Student: The target is an FeS cluster biogenesis domain-containing protein. How does a nanobody grip a site that mixes oily side chains, polar backbone groups and glycine-rich loops?

Target: MFSISSKAAEKAKMILKQEGKEGWGLRIFSAEGYCSPSFGLDIDENPQEGDEVVEKDGLRVFMDKQTFDLLSELELDYYEDEEQEGFILKGPMPSCGPGCGGSCGV

Starting binder: EVQLVESGGGLVQAGGSLRLSCAASGFTVSNNDMGWYRQAPGKQRVVVASIDTDGRTKYPDSVKGRFTISRDNAKNTVYLQMNSLKPEDTAVYYCAKIPENPYSFDHWGQGTQVTVSS

The predicted pose of the binder on its target:
């Protein structure tokens, strides 16, 4: 089941407040890539028809069913190090399929 | 901060050509894998071109031979040349900075609309 860490929920709410969009939610979307799905984040006021909504600590995260299925074993987290910080998905790493041709980066 | 701004979209007749531009800031285009994606209404966003740090390009069969990704490192800009356009190429086209970790979120522009009329 897709989950949201407390740190990610806190950081997302802080960002939404900073943008003047307190009470809005995050949208996670997926794109078909060569080796694995690609994911993006956006800000949305309301879920769209047919969206899955995951809540953590008052944060709503919207995604379509396809994206929800892709995220089913993953957790939205927030990382910080001395040089960078940002949202990241954590969970089992997908292996490259036979059609990737060795272009999956590590 | 990382920013990507796409331009060059528009309405074009089938068989026509367009060149999309992606102006990047906050990072160096030549040091990163870059890609063009497209999303038609109600469909998943899908990759249509990529270029790696070595300059190697990849394309899905649906656009191979018609689309060409390139970059101008002096202008920190990525291009997509689209030739022999078809109505099924109608979509919003997005430029993306592709992270090394597939579970990091890509950085995306706002997109540019391409409409191919029959």
């Amino acid at each position: 089941m897709f989950s949201i860490s407390s740190k990610a929920a806190e950081k997302a709410k802080m960002i939404l407040k900073q943008e003047g969009k307190e009470g809005w939610g995050l949208r996670i979307f997926s794109a078909e890539g060569y080796c694995s799905p690609s994911f993006g984040l956006d800000i949305d006021e309301n879920p769209q028809e047919g969206d899955e909504v995951v809540e953590k600590d008052g944060l709503r995260v919207f995604m379509d069913k396809q994206t929800f299925d892709l995220l089913s074993e993953l957790e939205l987290d927030y990382y910080e190090d001395e040089e960078q910080e940002g949202f990241i998905l954590k969970g089992p790493m997908p292996s490259c399929g036979p059609g990737c041709g060795g272009s999956c980066g590590v | 901060e990382v920013q990507l701004v796409e331009s060059g979209g528009g309405l074009v007749q089938a068989g026509g050509s367009l060149r999309l531009s992606c102006a990047a800031s906050g990072f160096t285009v030549s040091n990163n894998d870059m890609g063009w994606y497209r999303q038609a209404p109600g469909k998943q966003r899908v990759v249509v071109a990529s270029i790696d740090t070595d300059g190697r390009t990849k394309y899905p069969d649906s656009v191979k031979g018609r689309f060409t990704i390139s970059r101008d490192n002096a202008k920190n800009t990525v291009y997509l040349q689209m030739n022999s356009l078809k109505p099924e190429d109608t979509a919003v086209y997005y430029c993306a900075k592709i992270p090394e970790n597939p579970y990091s979120f890509d950085h995306w522009g706002q997109g540019t609309q391409v409409t191919v009329s029959s």

Tutor: We can compare mutations against the best design so far, the baseline. All structures and outcomes here come from computation, not measurement. Numbering is sequential along each chain, and mutations are always in the binder.

Student: Tyr103, in CDR3, contacts target Phe39, Leu74, Leu89 and Pro92 through Pro94, hydrogen-bonding to the Leu89 and Pro92 backbones. How would you classify Tyr103Pro?

Tutor: Affinity-reducing, by prediction. No reliable pose emerges, so the cause is uncertain, though proline lacks both the aromatic ring and a backbone NH.

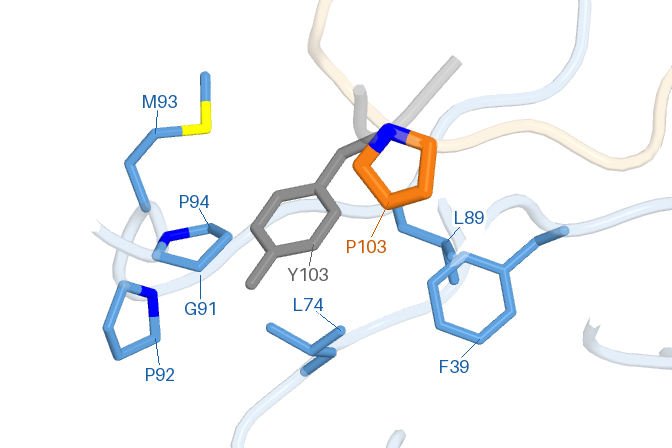
Tyr103Pro overlaid on the earlier pose, with the old side chain gray, the new orange, and target residues including Leu89 and Pro92 blue. Dashes in these pictures mark polar contacts in a single prediction; the text counts only contacts that most of the models share.

Student: Phe105, also in CDR3, sits among target Phe39, Gly40, Leu41, Leu76 and Phe87 through Leu89. Should Phe105Ile bind worse?

Tutor: No, it is predicted to bind about the same, and is not kept. Contacts with Leu76 and Ile88 go, as does binder Asp106's bond to target Ser38, but isoleucine apparently covers enough of this hydrophobic patch.

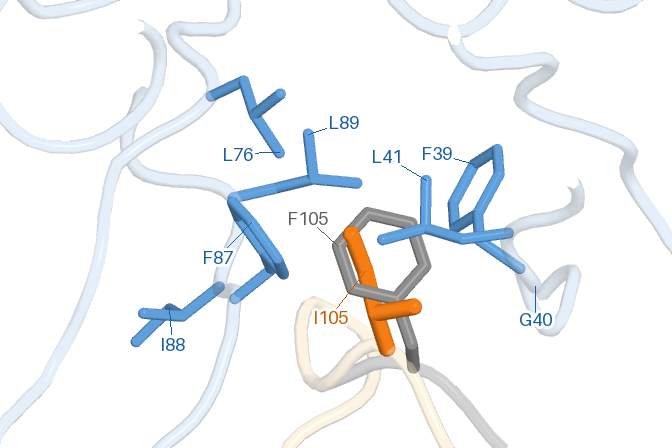
Phe105Ile beside target Phe39, Leu41 and Phe87.

Student: Neighboring Asp106 hydrogen-bonds to target Ser38 and pairs backbones with Phe39. Imagine Asp106Thr: how would affinity compare?

Tutor: Predicted affinity is far higher, making this the baseline. Threonine keeps only the backbone bond, while binder Tyr37 gains packing against target Ser38, and Phe105 against target Ile28. Shedding a charge may make this position easier to bury.

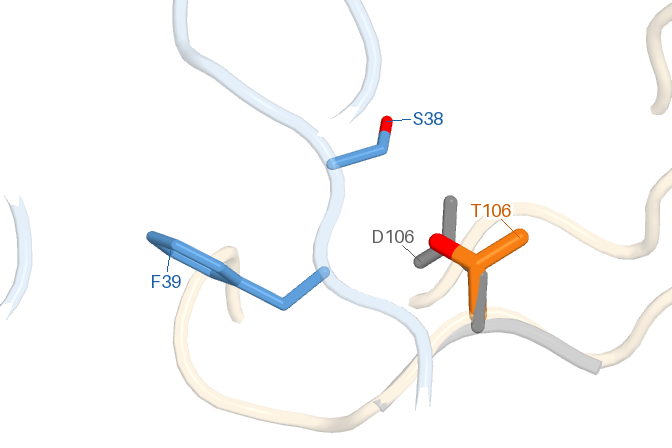
Asp106Thr beside target Ser38 and Phe39.

Student: CDR3's Ile98 makes no lasting contact. How does Ile98Gly alter the interaction?

Tutor: The modelled interaction is diminished. Glycine grazes target Gly105 and Val106, and binder Lys58 bonds to the target's Cys100 backbone. These gains don't explain the decline; perhaps the loop loosens.

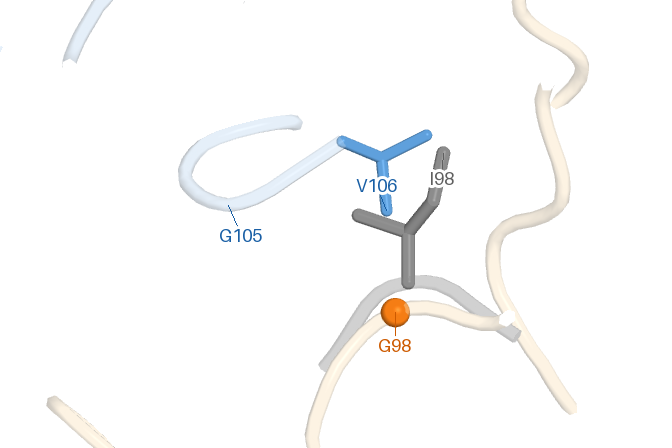
Ile98Gly beside target Gly105 and Val106.

Student: Lys58, in CDR2, rests against target Tyr34 and bonds to it through its backbone. How would you classify Lys58Glu with Ile98Gly?

Tutor: Predicted to reduce affinity. Glu58 still touches and hydrogen-bonds to Tyr34, and Gly98 makes no stable contact. Binder Tyr59 and Pro60 lose Tyr34, which may contribute, but Ile98Gly is already unfavorable alone.

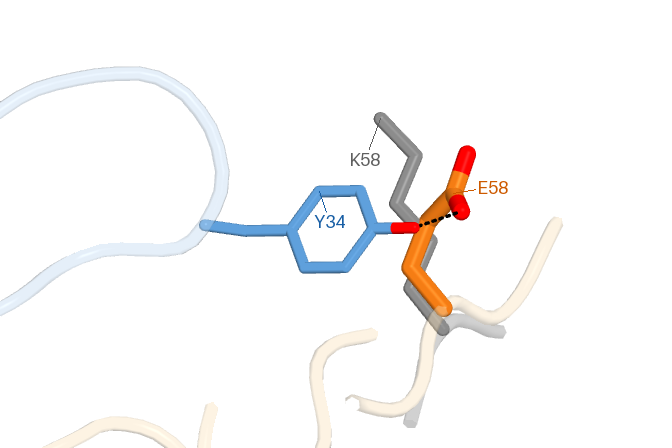
Lys58Glu beside target Tyr34.

Student: CDR1's Asp33 has no regular partner, while Tyr103 retains both hydrogen bonds and touches target Leu74, Leu89 and Pro94. Should Asp33Asn with Tyr103Pro bind worse?

Tutor: Yes, far worse in the prediction. The pose shifts, Asn33 stays unengaged, and Pro103 only brushes target Ile88 and Leu89. Losing tyrosine's anchoring probably contributes.

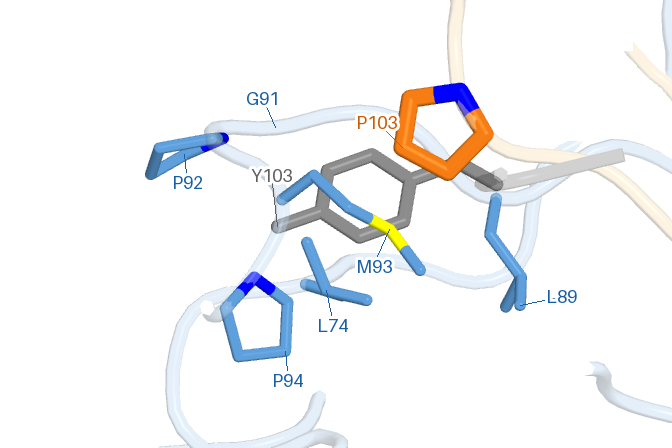
Tyr103Pro beside target Leu74, Leu89 and Pro94.

Student: Imagine Tyr103Pro alone, replacing that same tyrosine on this baseline. How does affinity compare?

Tutor: Computed affinity is lower. The binder shifts, putting proline against target Phe39, Leu41, Phe87 and Leu89, which apparently fails to replace tyrosine's bonds.

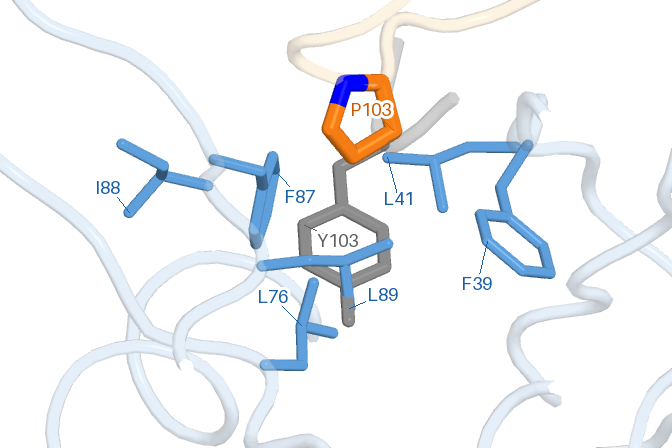
Tyr103Pro near target Phe39 and Phe87, with the old binder overlaid on the new pose.

Student: Thr106 only pairs backbones with target Phe39, and Ile98 remains unengaged. What does Ile98Gly with Thr106Asn do to the interaction?

Tutor: It is predicted to weaken. Asn106 keeps that pairing and adds bonds to target Ser38 and the Gly105 backbone, while Gly98 skims target Val106. Binder Tyr103 loses its bond to target Pro92, possibly because the altered loop suits it less.

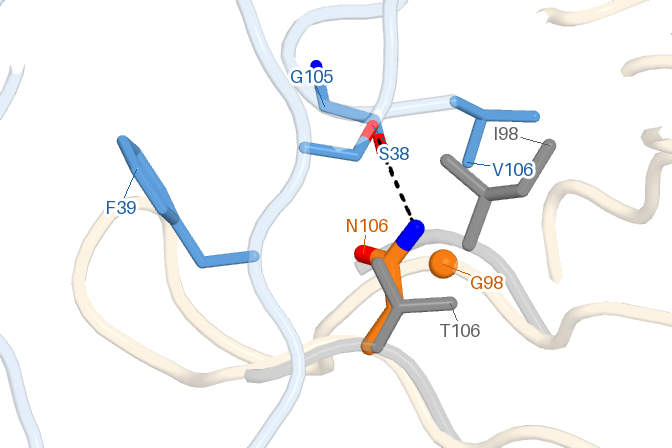
Thr106Asn and Ile98Gly beside target Ser38, Phe39 and Val106.

Student: How would you classify Ile98Gly, Tyr103Pro and Thr106Asn together, starting from those same contacts?

Tutor: Affinity-enhancing, by prediction, and all three enter the baseline. Pro103 meets target Leu74 and Pro94, Asn106 bonds to Ser38 and Phe39, and Gly98 grazes Val106. Binder Ser104 now bonds to the target's Leu89 backbone, as Tyr103 previously does. Proline and the other pair each fare badly apart, so they probably reshape the loop cooperatively.

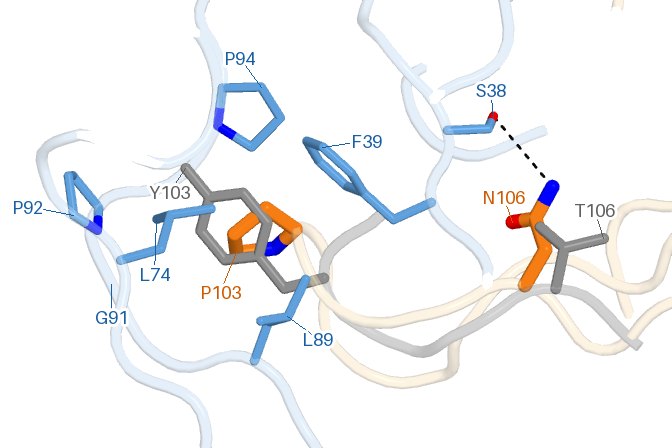
Tyr103Pro and Thr106Asn beside target Ser38, Phe39, Leu74 and Pro94.

Student: Phe105 occupies its original patch, plus target Ile28. Should Phe105Tyr bind worse?

Tutor: Yes, predicted binding is far worse. The pose moves, and tyrosine retains only target Phe39, Leu41 and Phe87. Its hydroxyl is probably too polar or bulky for this spot.

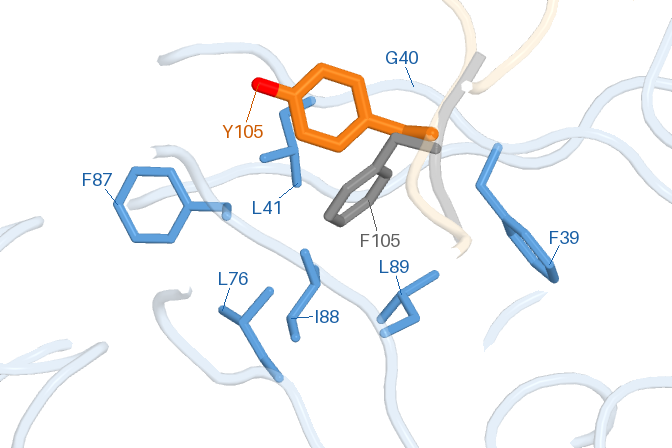
Phe105Tyr beside target Phe39, Leu41 and Phe87.

Student: Imagine Gly98Pro with Phe105Ile, changing that ring and the glycine grazing target Val106. How does affinity compare?

Tutor: Expected affinity is much lower. Pro98 settles against Val106, but Ile105 misses target Ile28 and Leu76. Isoleucine is tolerated in the starting design, so either proline is costly or this loop depends more on phenylalanine.

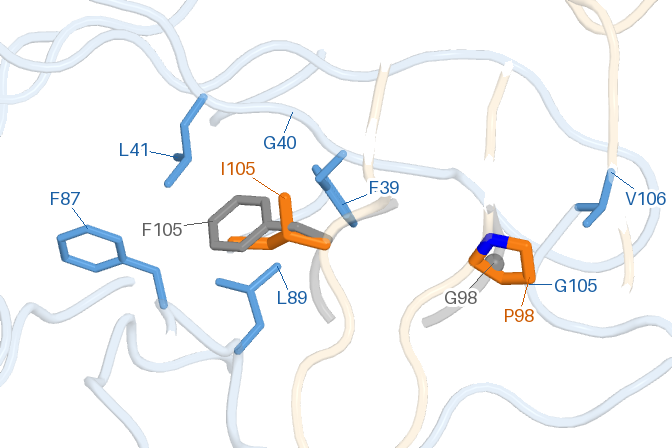
Phe105Ile and Gly98Pro beside target Phe39, Phe87 and Val106.

Student: CDR2's Arg56 has no steady partner, and Pro103 touches target Leu74 and Pro94. How does Arg56Glu with Pro103Asn alter the interaction?

Tutor: The predicted interaction is diminished. Glu56 stays unengaged, and Asn103 pairs backbones with target Leu89. Proline's packing disappears, as does binder Pro102's contact with Pro94, a plausible cost, though neither mutation is isolated.

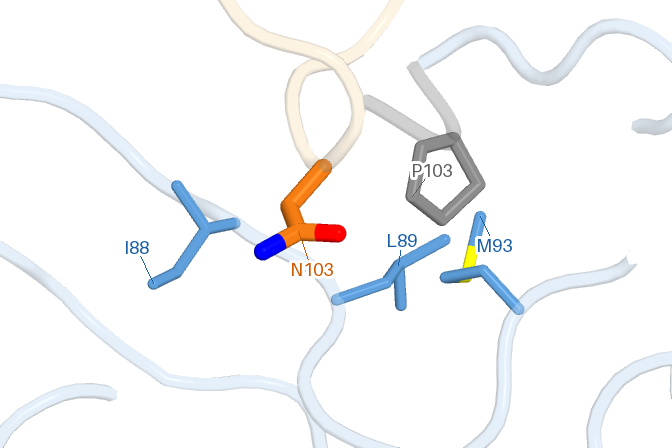
Pro103Asn near target Leu89 and Met93, with the old binder overlaid on the new pose.

Student: How would you classify Pro103Met, replacing that same proline?

Tutor: Strongly affinity-reducing, as modelled. Methionine pairs backbones with target Leu89 and touches Leu89, Lys90 and Met93, but binder Tyr37, Gln44 and Lys58 each lose an interaction. Proline's shape seems to matter more here than hydrophobic bulk.

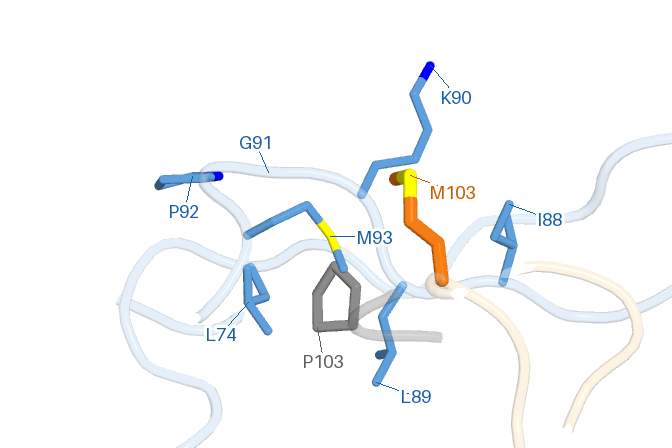
Pro103Met beside target Leu89, Lys90 and Met93.

Student: Gly98 brushes target Val106, and Pro102 lies against target Pro94. Should Gly98Ile with Pro102Lys bind worse?

Tutor: Yes, far worse by prediction. The binder docks differently, with Ile98 on target Ala31 and Lys102 scarcely reaching Phe39 and Phe87. Either mutation could disturb the loop's shape.

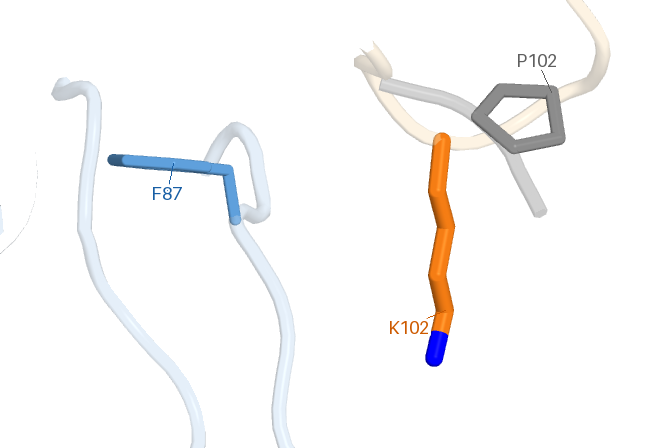
Pro102Lys near target Phe87, with the old binder overlaid on the new pose.

Student: Lys58 holds target Tyr34 and the Cys100 backbone, and Ser104 bonds to target Leu89. Imagine Lys58Leu with Ser104Met: how does affinity compare?

Tutor: Predicted affinity is lower. Leu58 still touches Tyr34, and Met104 reaches target Tyr79, Gln84 and Ile88. Both positions lose their hydrogen bonds, and binder Pro102 and Pro103 lose their packing, probably outweighing the gains.

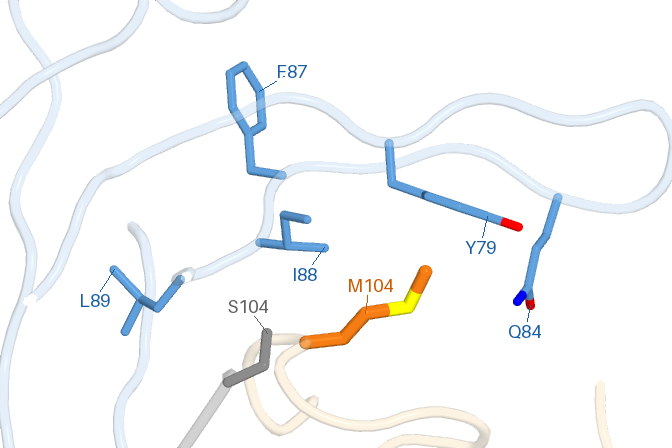
Ser104Met beside target Tyr79, Gln84 and Ile88.

Student: How does Ser104Ile alone, replacing that partner of Leu89, alter the interaction?

Tutor: The computed interaction is greatly diminished. Isoleucine touches target Leu89 and Met93 without the hydrogen bond, suggesting that this position needs something small and polar.

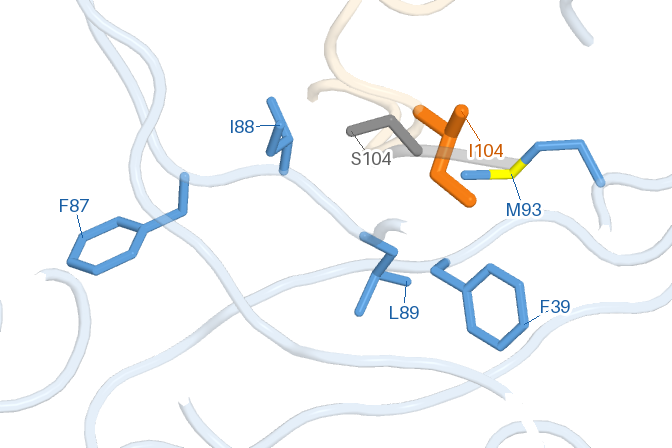
Ser104Ile beside target Leu89 and Met93.

Student: With Pro102 on target Pro94 and Phe105 in the hydrophobic patch, how would you classify Pro102Gly plus Phe105Leu?

Tutor: Predicted to reduce affinity sharply. Gly102 just grazes target Met93, Leu105 misses Ile28 and Leu76, and binder Ser104 loses its bond. A looser loop and poorer filling may both contribute.

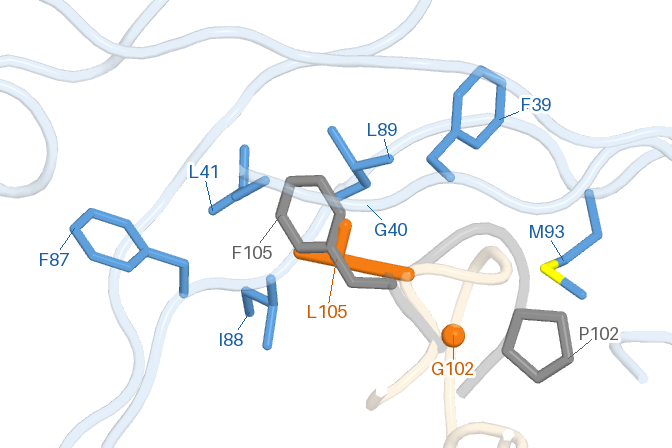
Phe105Leu and Pro102Gly beside target Phe39, Phe87 and Met93.

Student: Asp33 now touches target Val106, and Lys58 still holds target Tyr34 and Cys100. Should Asp33Asn with Lys58Glu bind worse?

Tutor: No, it is predicted to bind better, and both join the baseline. Asn33 adds a bond to the target's Cys104 backbone, while Glu58 touches and bonds to Tyr34 but releases Cys100. Binder Ser50 and Asp52 gain target Ser103 and Gly102, respectively. A fuller grip on the target's tail may explain it, though neither mutation earns sole credit.

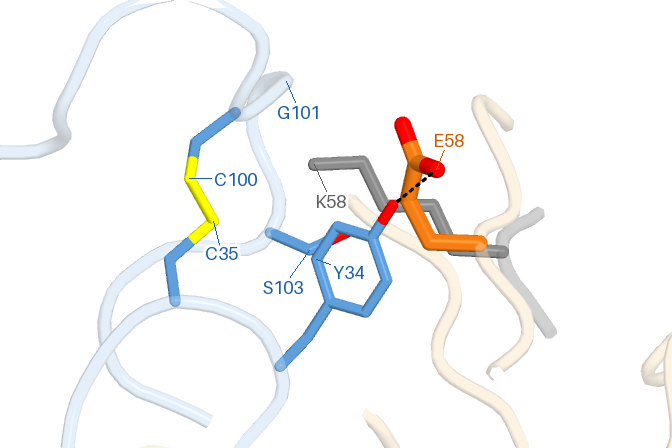
Lys58Glu beside target Tyr34, Cys100 and Ser103.

Student: Imagine undoing those with Asn33Asp and Glu58Lys, plus Asn106Thr, where asparagine bonds to target Ser38 and Phe39. How does affinity compare?

Tutor: Modelled affinity is lower. Lys58 regains target Cys100, and Thr106 keeps Phe39 and bonds to the Gly105 backbone. The mutated positions lose their bonds to target Cys104, Tyr34 and Ser38, which may matter more.

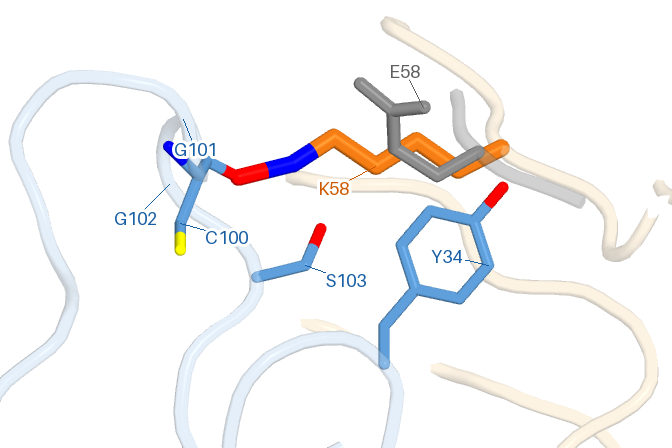
Glu58Lys beside target Tyr34 and Cys100.

Student: Which design is best overall?

Tutor: The one carrying Asp33Asn, Lys58Glu, Ile98Gly, Tyr103Pro and Asp106Asn. It is predicted to bind far better than the start, with a confidently modelled interface.

Final binder: EVQLVESGGGLVQAGGSLRLSCAASGFTVSNNNMGWYRQAPGKQRVVVASIDTDGRTEYPDSVKGRFTISRDNAKNTVYLQMNSLKPEDTAVYYCAKGPENPPSFNHWGQGTQVTVSS

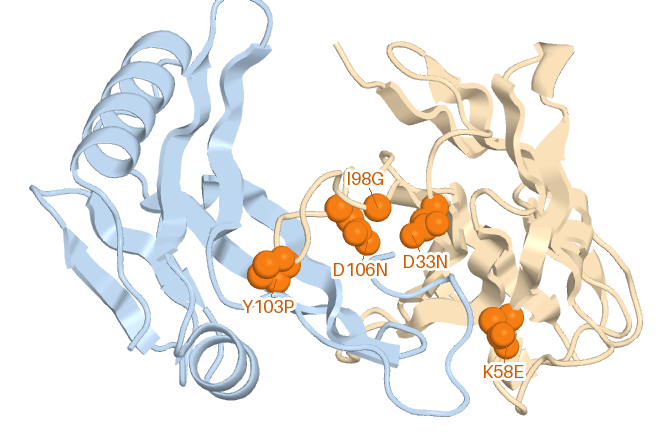
The final complex, with target pale blue, binder pale orange, and side chains that differ from the start as orange spheres.

Student: What does this target want from a binder?

Tutor: The predictions favor Phe105 filling the target's hydrophobic patch, flanked by small, polar Ser104 bonding to target Leu89 and uncharged Asn106 bonding to target Ser38 and Phe39. They favor Gly98, Pro103 and Asn106 as a set, with Pro102 and Pro103 against target Pro94. In that setting, Asn33 and Glu58 together supply hydrogen bonds to the target's tail and Tyr34. Binder framework residues Tyr37, Gln44 through Val47 and Trp108 also carry the interface, although no trial varies them.

Once that loop is in place, the predictions argue against tyrosine at binder position 105, bulky hydrophobic residues at 104 and replacing Pro103. Combinations that remove Pro102 or shrink Phe105 also fare poorly, as does introducing Gly98 or Pro103 alone.